Designing a nanobody against the catalytic subunit of YedYZ

The starting design is a 121-residue nanobody (VHH) modelled against a patch of strands and loops on the molybdopterin-dependent catalytic subunit of the DMSO/TMAO reductase YedYZ from Spirosomataceae. Every structure and binding outcome here is computed, not measured.

Target sequence: MKNLLFICYFFFSIHSLYPQSRSESIAITGNVEIPLNLTIKDLQQMNVVSGTDFKVVNTSGEIRKEFKTYKGVLLNELLDKAKIVLQSPKEKGKIYFVATATDGYTAIFSYHEIFNNPAGDKVLVLFEENGKTIDKDGVFVLIAGTDKITGARHVKWLKSIEVKKL

Starting nanobody: QVQLVESGGGLVQAGGSLRLSCAASGFTFRILAVHWYRQAPGKEREWVAAINVDTGITHYADSVKGRFTISRDNAKNTVYLQMNSLKPEDTAVYYCNVLVQAGPDSYDNYWGQGTQVTVSS

Predicted complex (target, then binder):
């Protein structure tokens, strides 16, 4: 009845044991020359894209959520900042991007979808919805604005985008 | 205890040189990249340079290309920013930022306290 040696696992001051300037951020990693981990402030200093009237549509065609306004940065700009590693132009067809949420939800985009298709002009990492920073859905949210079923690649609680190669 | 200590700042005349250091200690996670940023009074923080720790590849902001060089000494766990041909517009507090992988899909940044660089005309 004396197994109370667990007192050494006090996590009472986790904040005092963590890094001195930890902030909520999105990581761009993998097959890149410049791994990044960007805050809202970092995204606000990039080319901010504003939009209106985005609808989250499920497979039944039902509108699950609407944003009257939103702000974010294009996924292609984030990837350009990280500098995708390419040993030859032929590798473009083998490169894809994995967007991952904190709960493991994922969405995948090909290189050509993002850089060689009008659809890429509507793939955004959002940091603001309806004039406010995002709260219920995390800090960052990814949307793919040309999808018919926009809910399928609506990545809430977005934490990372990894550049991968087949 | 994780620590980042910048050093090497100071007052220098235009055209001079300084070498900044970012010494990392207490890291238990894999370091992916080291970045240098700077912030002048009343201005937004500006990215300056980065080194990919795994590959050694370096990148620079256009405003510093050809004048600044980022390098790493693996044995000392230290990253350097060699700043040559300094201009008054390089006057700022310089910060190092260390990006780590804390887990398979978990990443963290660590920031130093900064070191002042002042370039007089």
């Amino acid at each position: 009845m004396k197994n109370l040696l667990f007192i050494c696992y006090f996590f009472f001051s986790i904040h005092s044991l963590y890094p001195q300037s930890r902030s909520e951020s999105i990581a761009i990693t993998g097959n890149v020359e410049i791994p990044l981990n960007l805050t809202i402030k970092d995204l606000q200093q990039m080319n901010v894209v504003s939009g209106t009237d985005f609808k989250v549509v499920n497979t039944s065609g039902e509108i699950r959520k609407e944003f009257k306004t939103y702000k974010g940065v294009l996924l292609n700009e984030l990837l350009d900042k990280a500098k995708i590693v390419l040993q030859s132009p032929k590798e473009k067809g083998k490169i894809y991007f994995v967007a991952t949420a904190t709960d493991g939800y994922t969405a995948i985009f090909s290189y050509h979808e993002i850089f060689n298709n009008p659809a890429g002009d509507k793939v955004l990492v959002l940091f603001e919805e309806n004039g406010k920073t995002i709260d219920k859905d995390g800090v960052f949210v990814l949307i793919a604005g040309t999808d018919k079923i926009t809910g399928a690649r609506h990545v809430k609680w977005l934490k990372s985008i990894e550049v991968k190669k087949l | 205890q994780v620590q980042l200590v910048e050093s090497g700042g100071g007052l220098v005349q235009a055209g001079g040189s300084l070498r900044l250091s970012c010494a990392a200690s207490g890291f238990t996670f894999r370091i992916l990249a080291v970045h240098w940023y700077r912030q002048a009074p009343g201005k937004e923080r500006e990215w300056v340079a980065a080194i990919n720790v795994d590959t050694g590849i370096t990148h620079y902001a256009d405003s510093v290309k050809g004048r600044f060089t980022i390098s790493r000494d693996n044995a000392k766990n230290t990253v350097y920013l060699q700043m040559n041909s300094l201009k008054p517009e390089d006057t700022a507090v310089y910060y190092c930022n260390v990006l780590v992988q804390a887990g398979p899909d978990s990443y963290d940044n660590y920031w130093g306290q900064g070191t002042q660089v002042t370039v007089s005309s």

Numbering runs sequentially along each chain, with no antibody scheme. The binder gathers around target Pro35: Ala33, Asn52 and Leu99 rest against it, and His35 hydrogen-bonds to its backbone. CDR2 covers target Val32 to Ile34, while CDR3 extends over Ala27, Thr29, Asn37 and Ser160. Each variant is made from, and compared with, the best design so far, called the parent sequence.

1. Is the L99Y variant predicted to be the better binder here? No, it is predicted to be far worse. In CDR3, Leu99 lies against target Pro35, Leu36 and Asn37, whereas the tyrosine variant finds no reliable placement. Either the larger ring or its polar hydroxyl could be responsible.

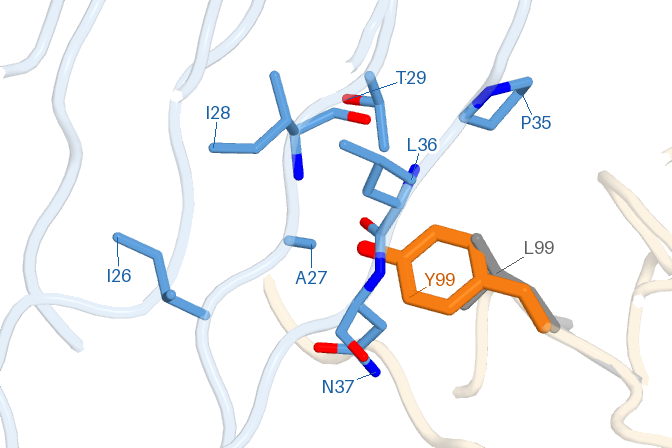
L99Y is overlaid on the parent pose, with the old side chain gray, the new one orange and target residues, including Thr29, Pro35 and Asn37, blue. Here and below, any dashes link polar atoms that lie close in one sampled model; the description keeps to bonds found in a majority of the models.

2. Is the H59I variant expected to keep, gain or lose binding to the target? It is likely to lose binding. His59 in CDR2 hydrogen-bonds to target Glu33 and leans on Ile34 and Lys83. An isoleucine side chain cannot make that bond, which may be why the docking becomes uncertain.

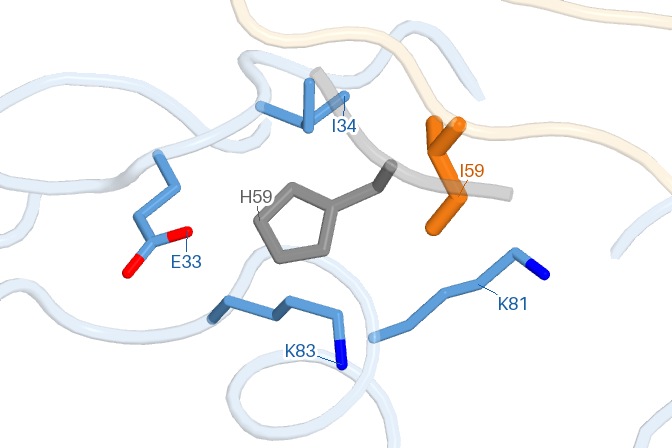
H59I is shown with target Glu33, Ile34, Lys81 and Lys83.

3. If A50W went into the binder, would the complex be more or less stable? Much less stable, by prediction. Ala50 in CDR2 only grazes target Ile34, and with tryptophan no dependable pose emerges. There is probably too little room for so large a ring.

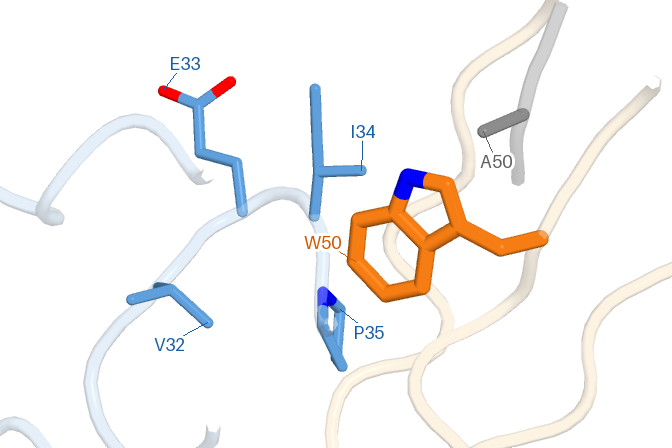
A50W appears beside target Val32 through Pro35.

4. Will the target be bound less tightly after A102V? No, the prediction is tighter binding, and A102V enters the parent sequence. Neither alanine nor valine at this CDR3 position touches the target consistently, so direct contacts do not explain the gain. The pose does shift, perhaps because the branched valine alters the loop's preferred shape.

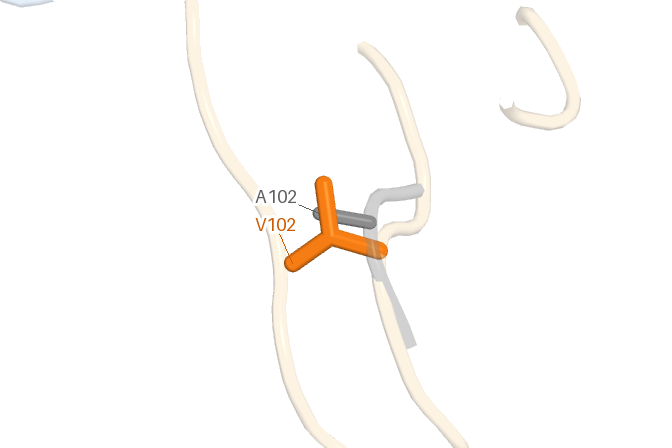
A102V is shown with no target residue near enough to draw.

5. Is the L99V variant predicted to bind better? No, worse. Valine still meets target Leu36 and Asn37 but loses leucine's contact with Pro35. This suggests that the position needs reach as well as a nonpolar surface.

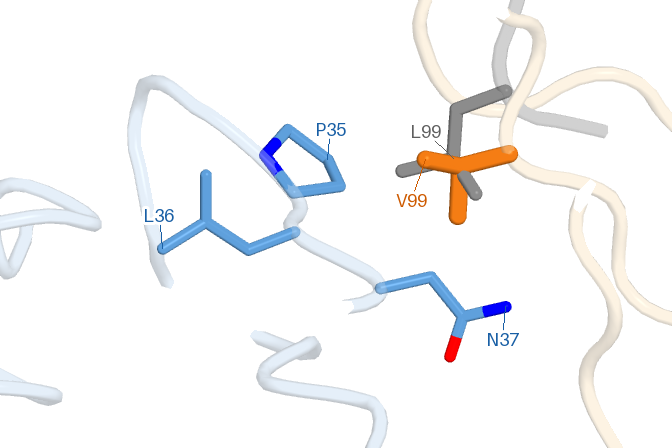
L99V is shown with target Pro35, Leu36 and Asn37.

6. Should we expect L99G to keep, gain or lose binding? A large loss is expected. Glycine has no side chain to lay against target Pro35, Leu36 and Asn37, and the binder cannot be placed with confidence. Lost packing and a looser CDR3 are both plausible causes.

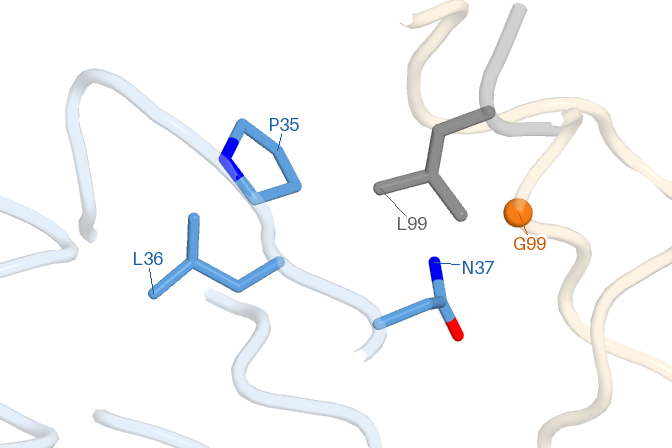
L99G appears beside target Pro35, Leu36 and Asn37.

7. With A33R in the binder, would the complex be more or less stable? It is predicted to be far less stable. The methyl group of Ala33 in CDR1 sits against target Pro35, and the arginine variant has no convincing pose. A long, charged side chain probably cannot fit this close, nonpolar contact.

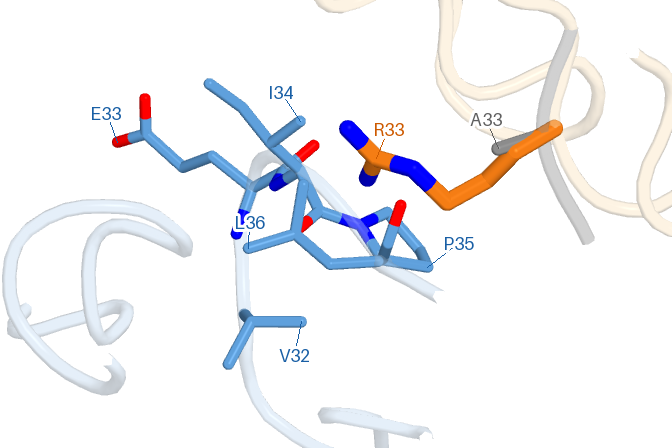
A33R is overlaid on the parent pose near target Val32 through Leu36.

8. Will the target be held less tightly after N52T? Yes, far less tightly in the prediction. Asn52 in CDR2 hydrogen-bonds to the backbone of target Val32 and Glu33 and touches Pro35, while threonine leaves the docking unresolved. Although also polar, threonine is shorter and branched, so it likely cannot reproduce the amide's geometry.

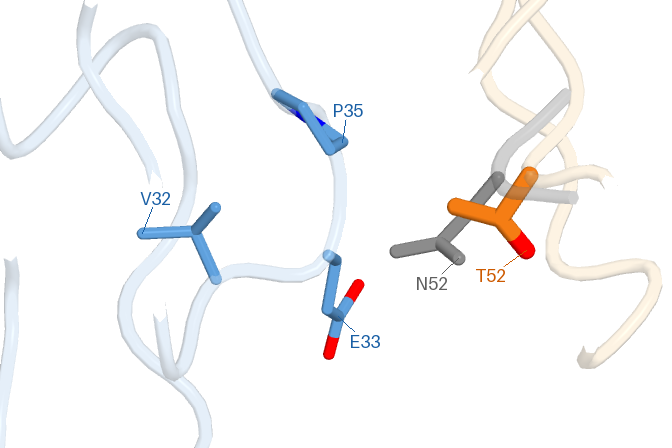
N52T is overlaid on the parent pose with target Val32, Glu33 and Pro35.

9. Is the L99F variant predicted to be the better binder? Yes, and L99F joins A102V in the parent sequence. Phenylalanine keeps leucine's contacts with target Pro35, Leu36 and Asn37 and also reaches Ala27 and Thr29. Its broad, nonpolar ring appears to cover surface that leucine leaves unused.

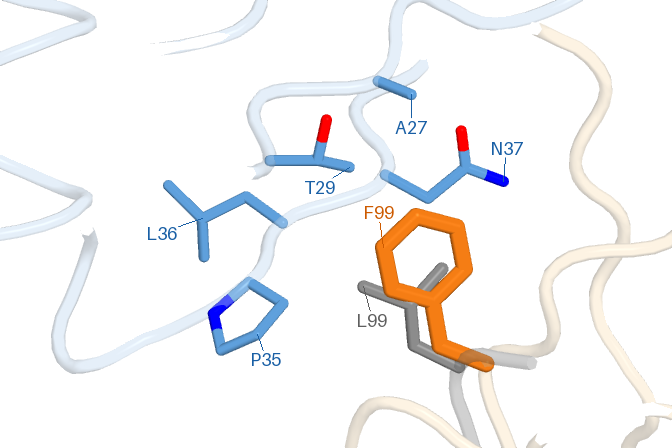
L99F is shown with target Ala27, Thr29, Pro35, Leu36 and Asn37.

10. Is F99Y expected to keep, gain or lose binding? It is likely to lose a great deal. The fit of Phe99 across target Ala27, Thr29 and Pro35 to Asn37 gives way to an uncertain pose. Tyrosine adds only a hydroxyl, so ring size alone cannot explain this result or that of L99Y. The hydroxyl may clash, or be buried without a partner.

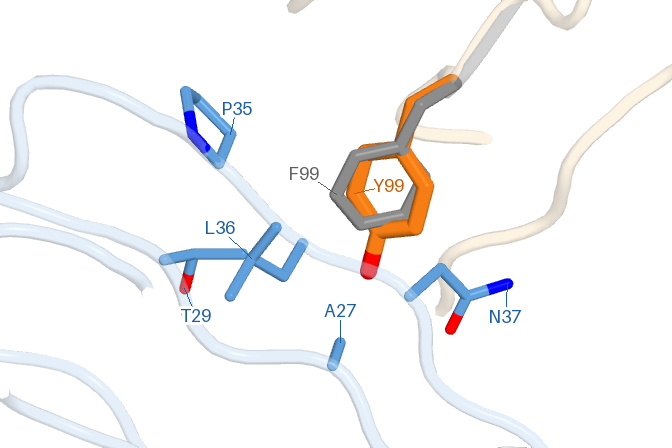
F99Y is overlaid on the parent pose near target Ala27, Thr29 and Pro35 through Asn37.

11. Would N52M make the complex more or less stable? Much less stable, as computed, with no trustworthy pose. Methionine cannot replace the hydrogen bonds from Asn52 to the backbone of target Val32 and Glu33. Together with N52T, this points to a need for asparagine's particular shape and polarity.

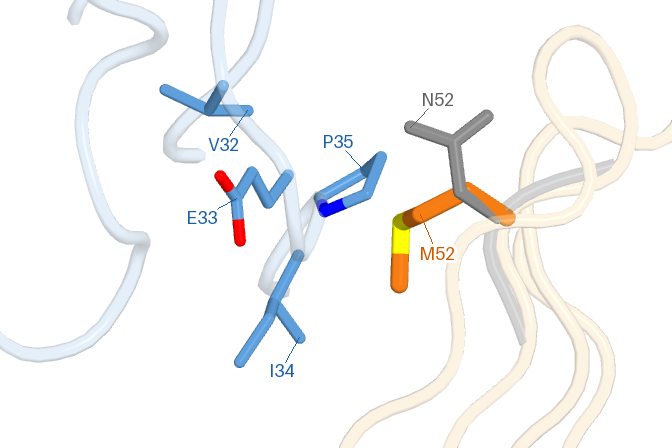
N52M is overlaid on the parent pose beside target Val32 through Pro35.

12. Will the target be bound less tightly after L32Q? Yes, predicted binding is far weaker. Leu32 in CDR1 rests on target Pro35 in the parent, and the glutamine variant has no well-defined placement. A polar amide is presumably a poor partner for the proline ring.

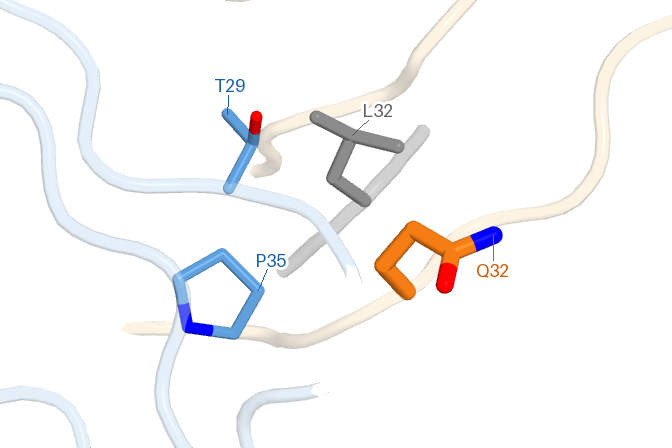
L32Q is shown with target Thr29 and Pro35.

13. Is the Y110F variant predicted to bind better? No, it is predicted to be comparable, and Tyr110 stays. This CDR3 tyrosine makes no lasting target contact, and phenylalanine merely brushes target Gln20. The hydroxyl seems to matter little at this edge of the interface.

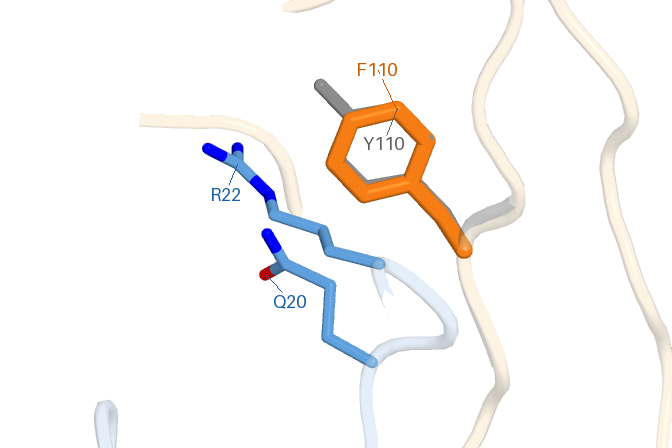
Y110F is shown near target Gln20 and Arg22, with the parent overlaid on the variant's pose.

14. Should we expect N109S to keep, gain or lose binding? It is likely to gain, and the substitution is carried forward. Asn109 in CDR3 simply lies against target Asn37, whereas the smaller serine hydrogen-bonds to it. The binder's framework residue Arg45 also regains a backbone hydrogen bond to target Gln45, seen in the starting design, so both bonds may contribute.

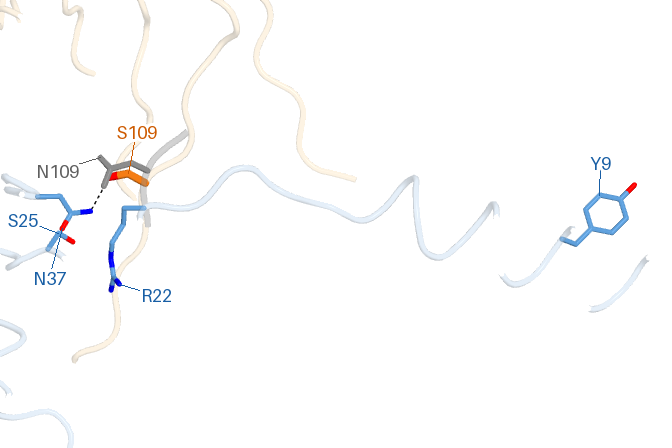
N109S is shown with target Tyr9, Arg22, Ser25 and Asn37.

15. If D108Q went into the binder, would the complex be more or less stable? About equally stable by prediction, so Asp108 remains. This CDR3 residue forms a salt bridge with target Arg22 in the starting design, but in the current parent it only skims Ser21 and Asn37. Glutamine touches target Tyr18 and Asn37 just as lightly, suggesting that the charge now matters little.

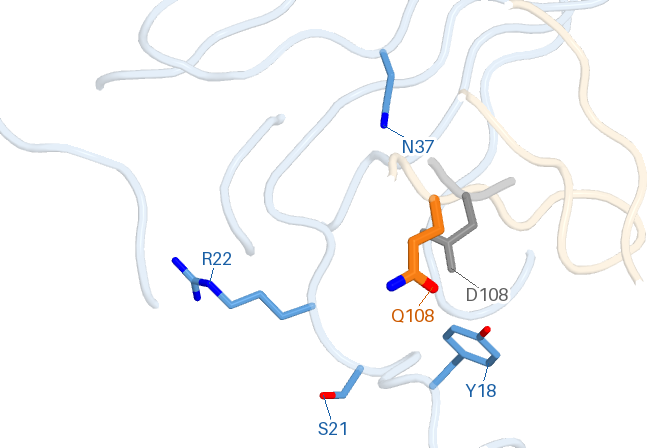
D108Q appears with target Tyr18, Ser21, Arg22 and Asn37.

16. Will the target be held less tightly after I57S? No, modelled binding is about equally tight, and the parent sequence stands. In CDR2, serine trades isoleucine's packing against target Glu33 for a hydrogen bond to it. Meanwhile, binder Arg45 loses its salt bridge to target Asp42, and binder Asn52 and His59 stop packing against Pro35 and Lys83, respectively. The gain and losses may offset each other.

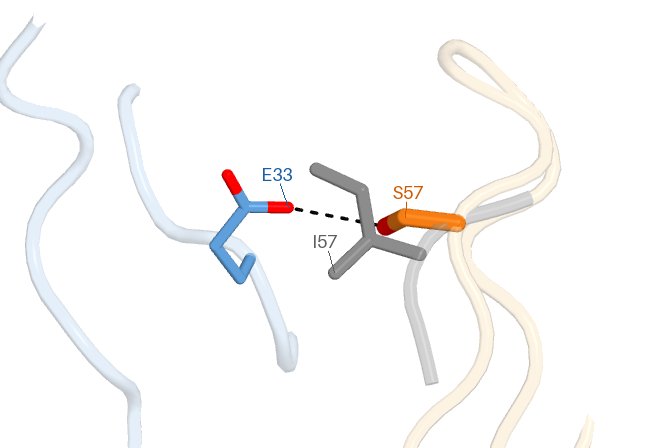
I57S is shown beside target Glu33.

17. Is the Y107F variant predicted to be the better binder? No, it is predicted to be comparable, and Tyr107 is kept. The CDR3 ring still covers target Ala27, Thr29 and Ser160 but loses its hydrogen bond to Thr29. Binder Arg45 also loses its links to target Asp42 and Gln45. The ring's packing seems to count for more than these polar contacts.

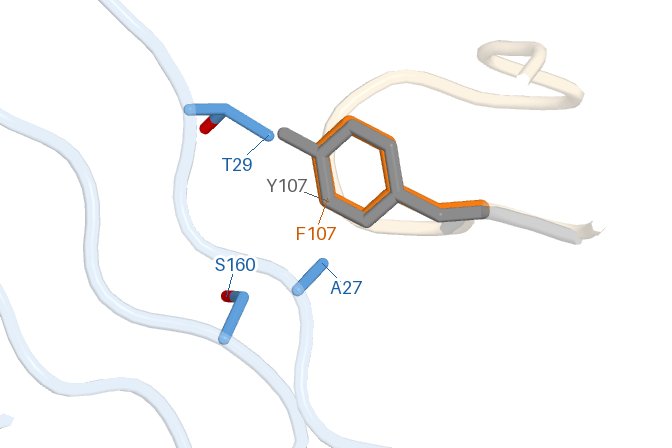
Y107F is shown with target Ala27, Thr29 and Ser160.

The best design overall combines A102V, L99F and N109S. It is predicted to bind far better than the starting nanobody, and its interface is modelled with confidence.

Final sequence: QVQLVESGGGLVQAGGSLRLSCAASGFTFRILAVHWYRQAPGKEREWVAAINVDTGITHYADSVKGRFTISRDNAKNTVYLQMNSLKPEDTAVYYCNVFVQVGPDSYDSYWGQGTQVTVSS

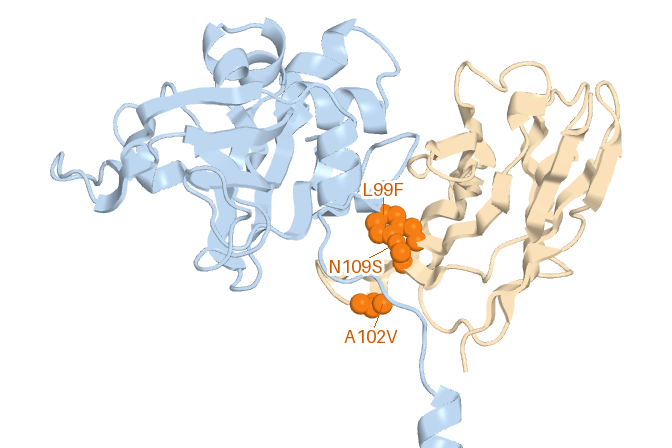
The final complex shows the target in pale blue and the binder in pale orange, with Phe99, Val102 and Ser109 as orange spheres.

For this target, the predictions favor a close, nonpolar fit around Pro35: leucine at binder position 32, a small alanine at 33, and phenylalanine at 99 to reach on to target Ala27 and Thr29. They also favor well-placed hydrogen bonds, from Asn52 to the target backbone at Val32 and Glu33, from His59 to Glu33, and from Ser109 to Asn37. Binder His35 bonds to the target backbone too, though no variant tests it. Valine is preferred at 102, apparently for an indirect reason, while binder positions 57, 107, 108 and 110 tolerate the substitutions tried. The predictions argue against tyrosine or a short side chain at 99, bulk at 33 or 50, a polar residue at 32, and giving up the hydrogen-bonding side chains of Asn52 or His59.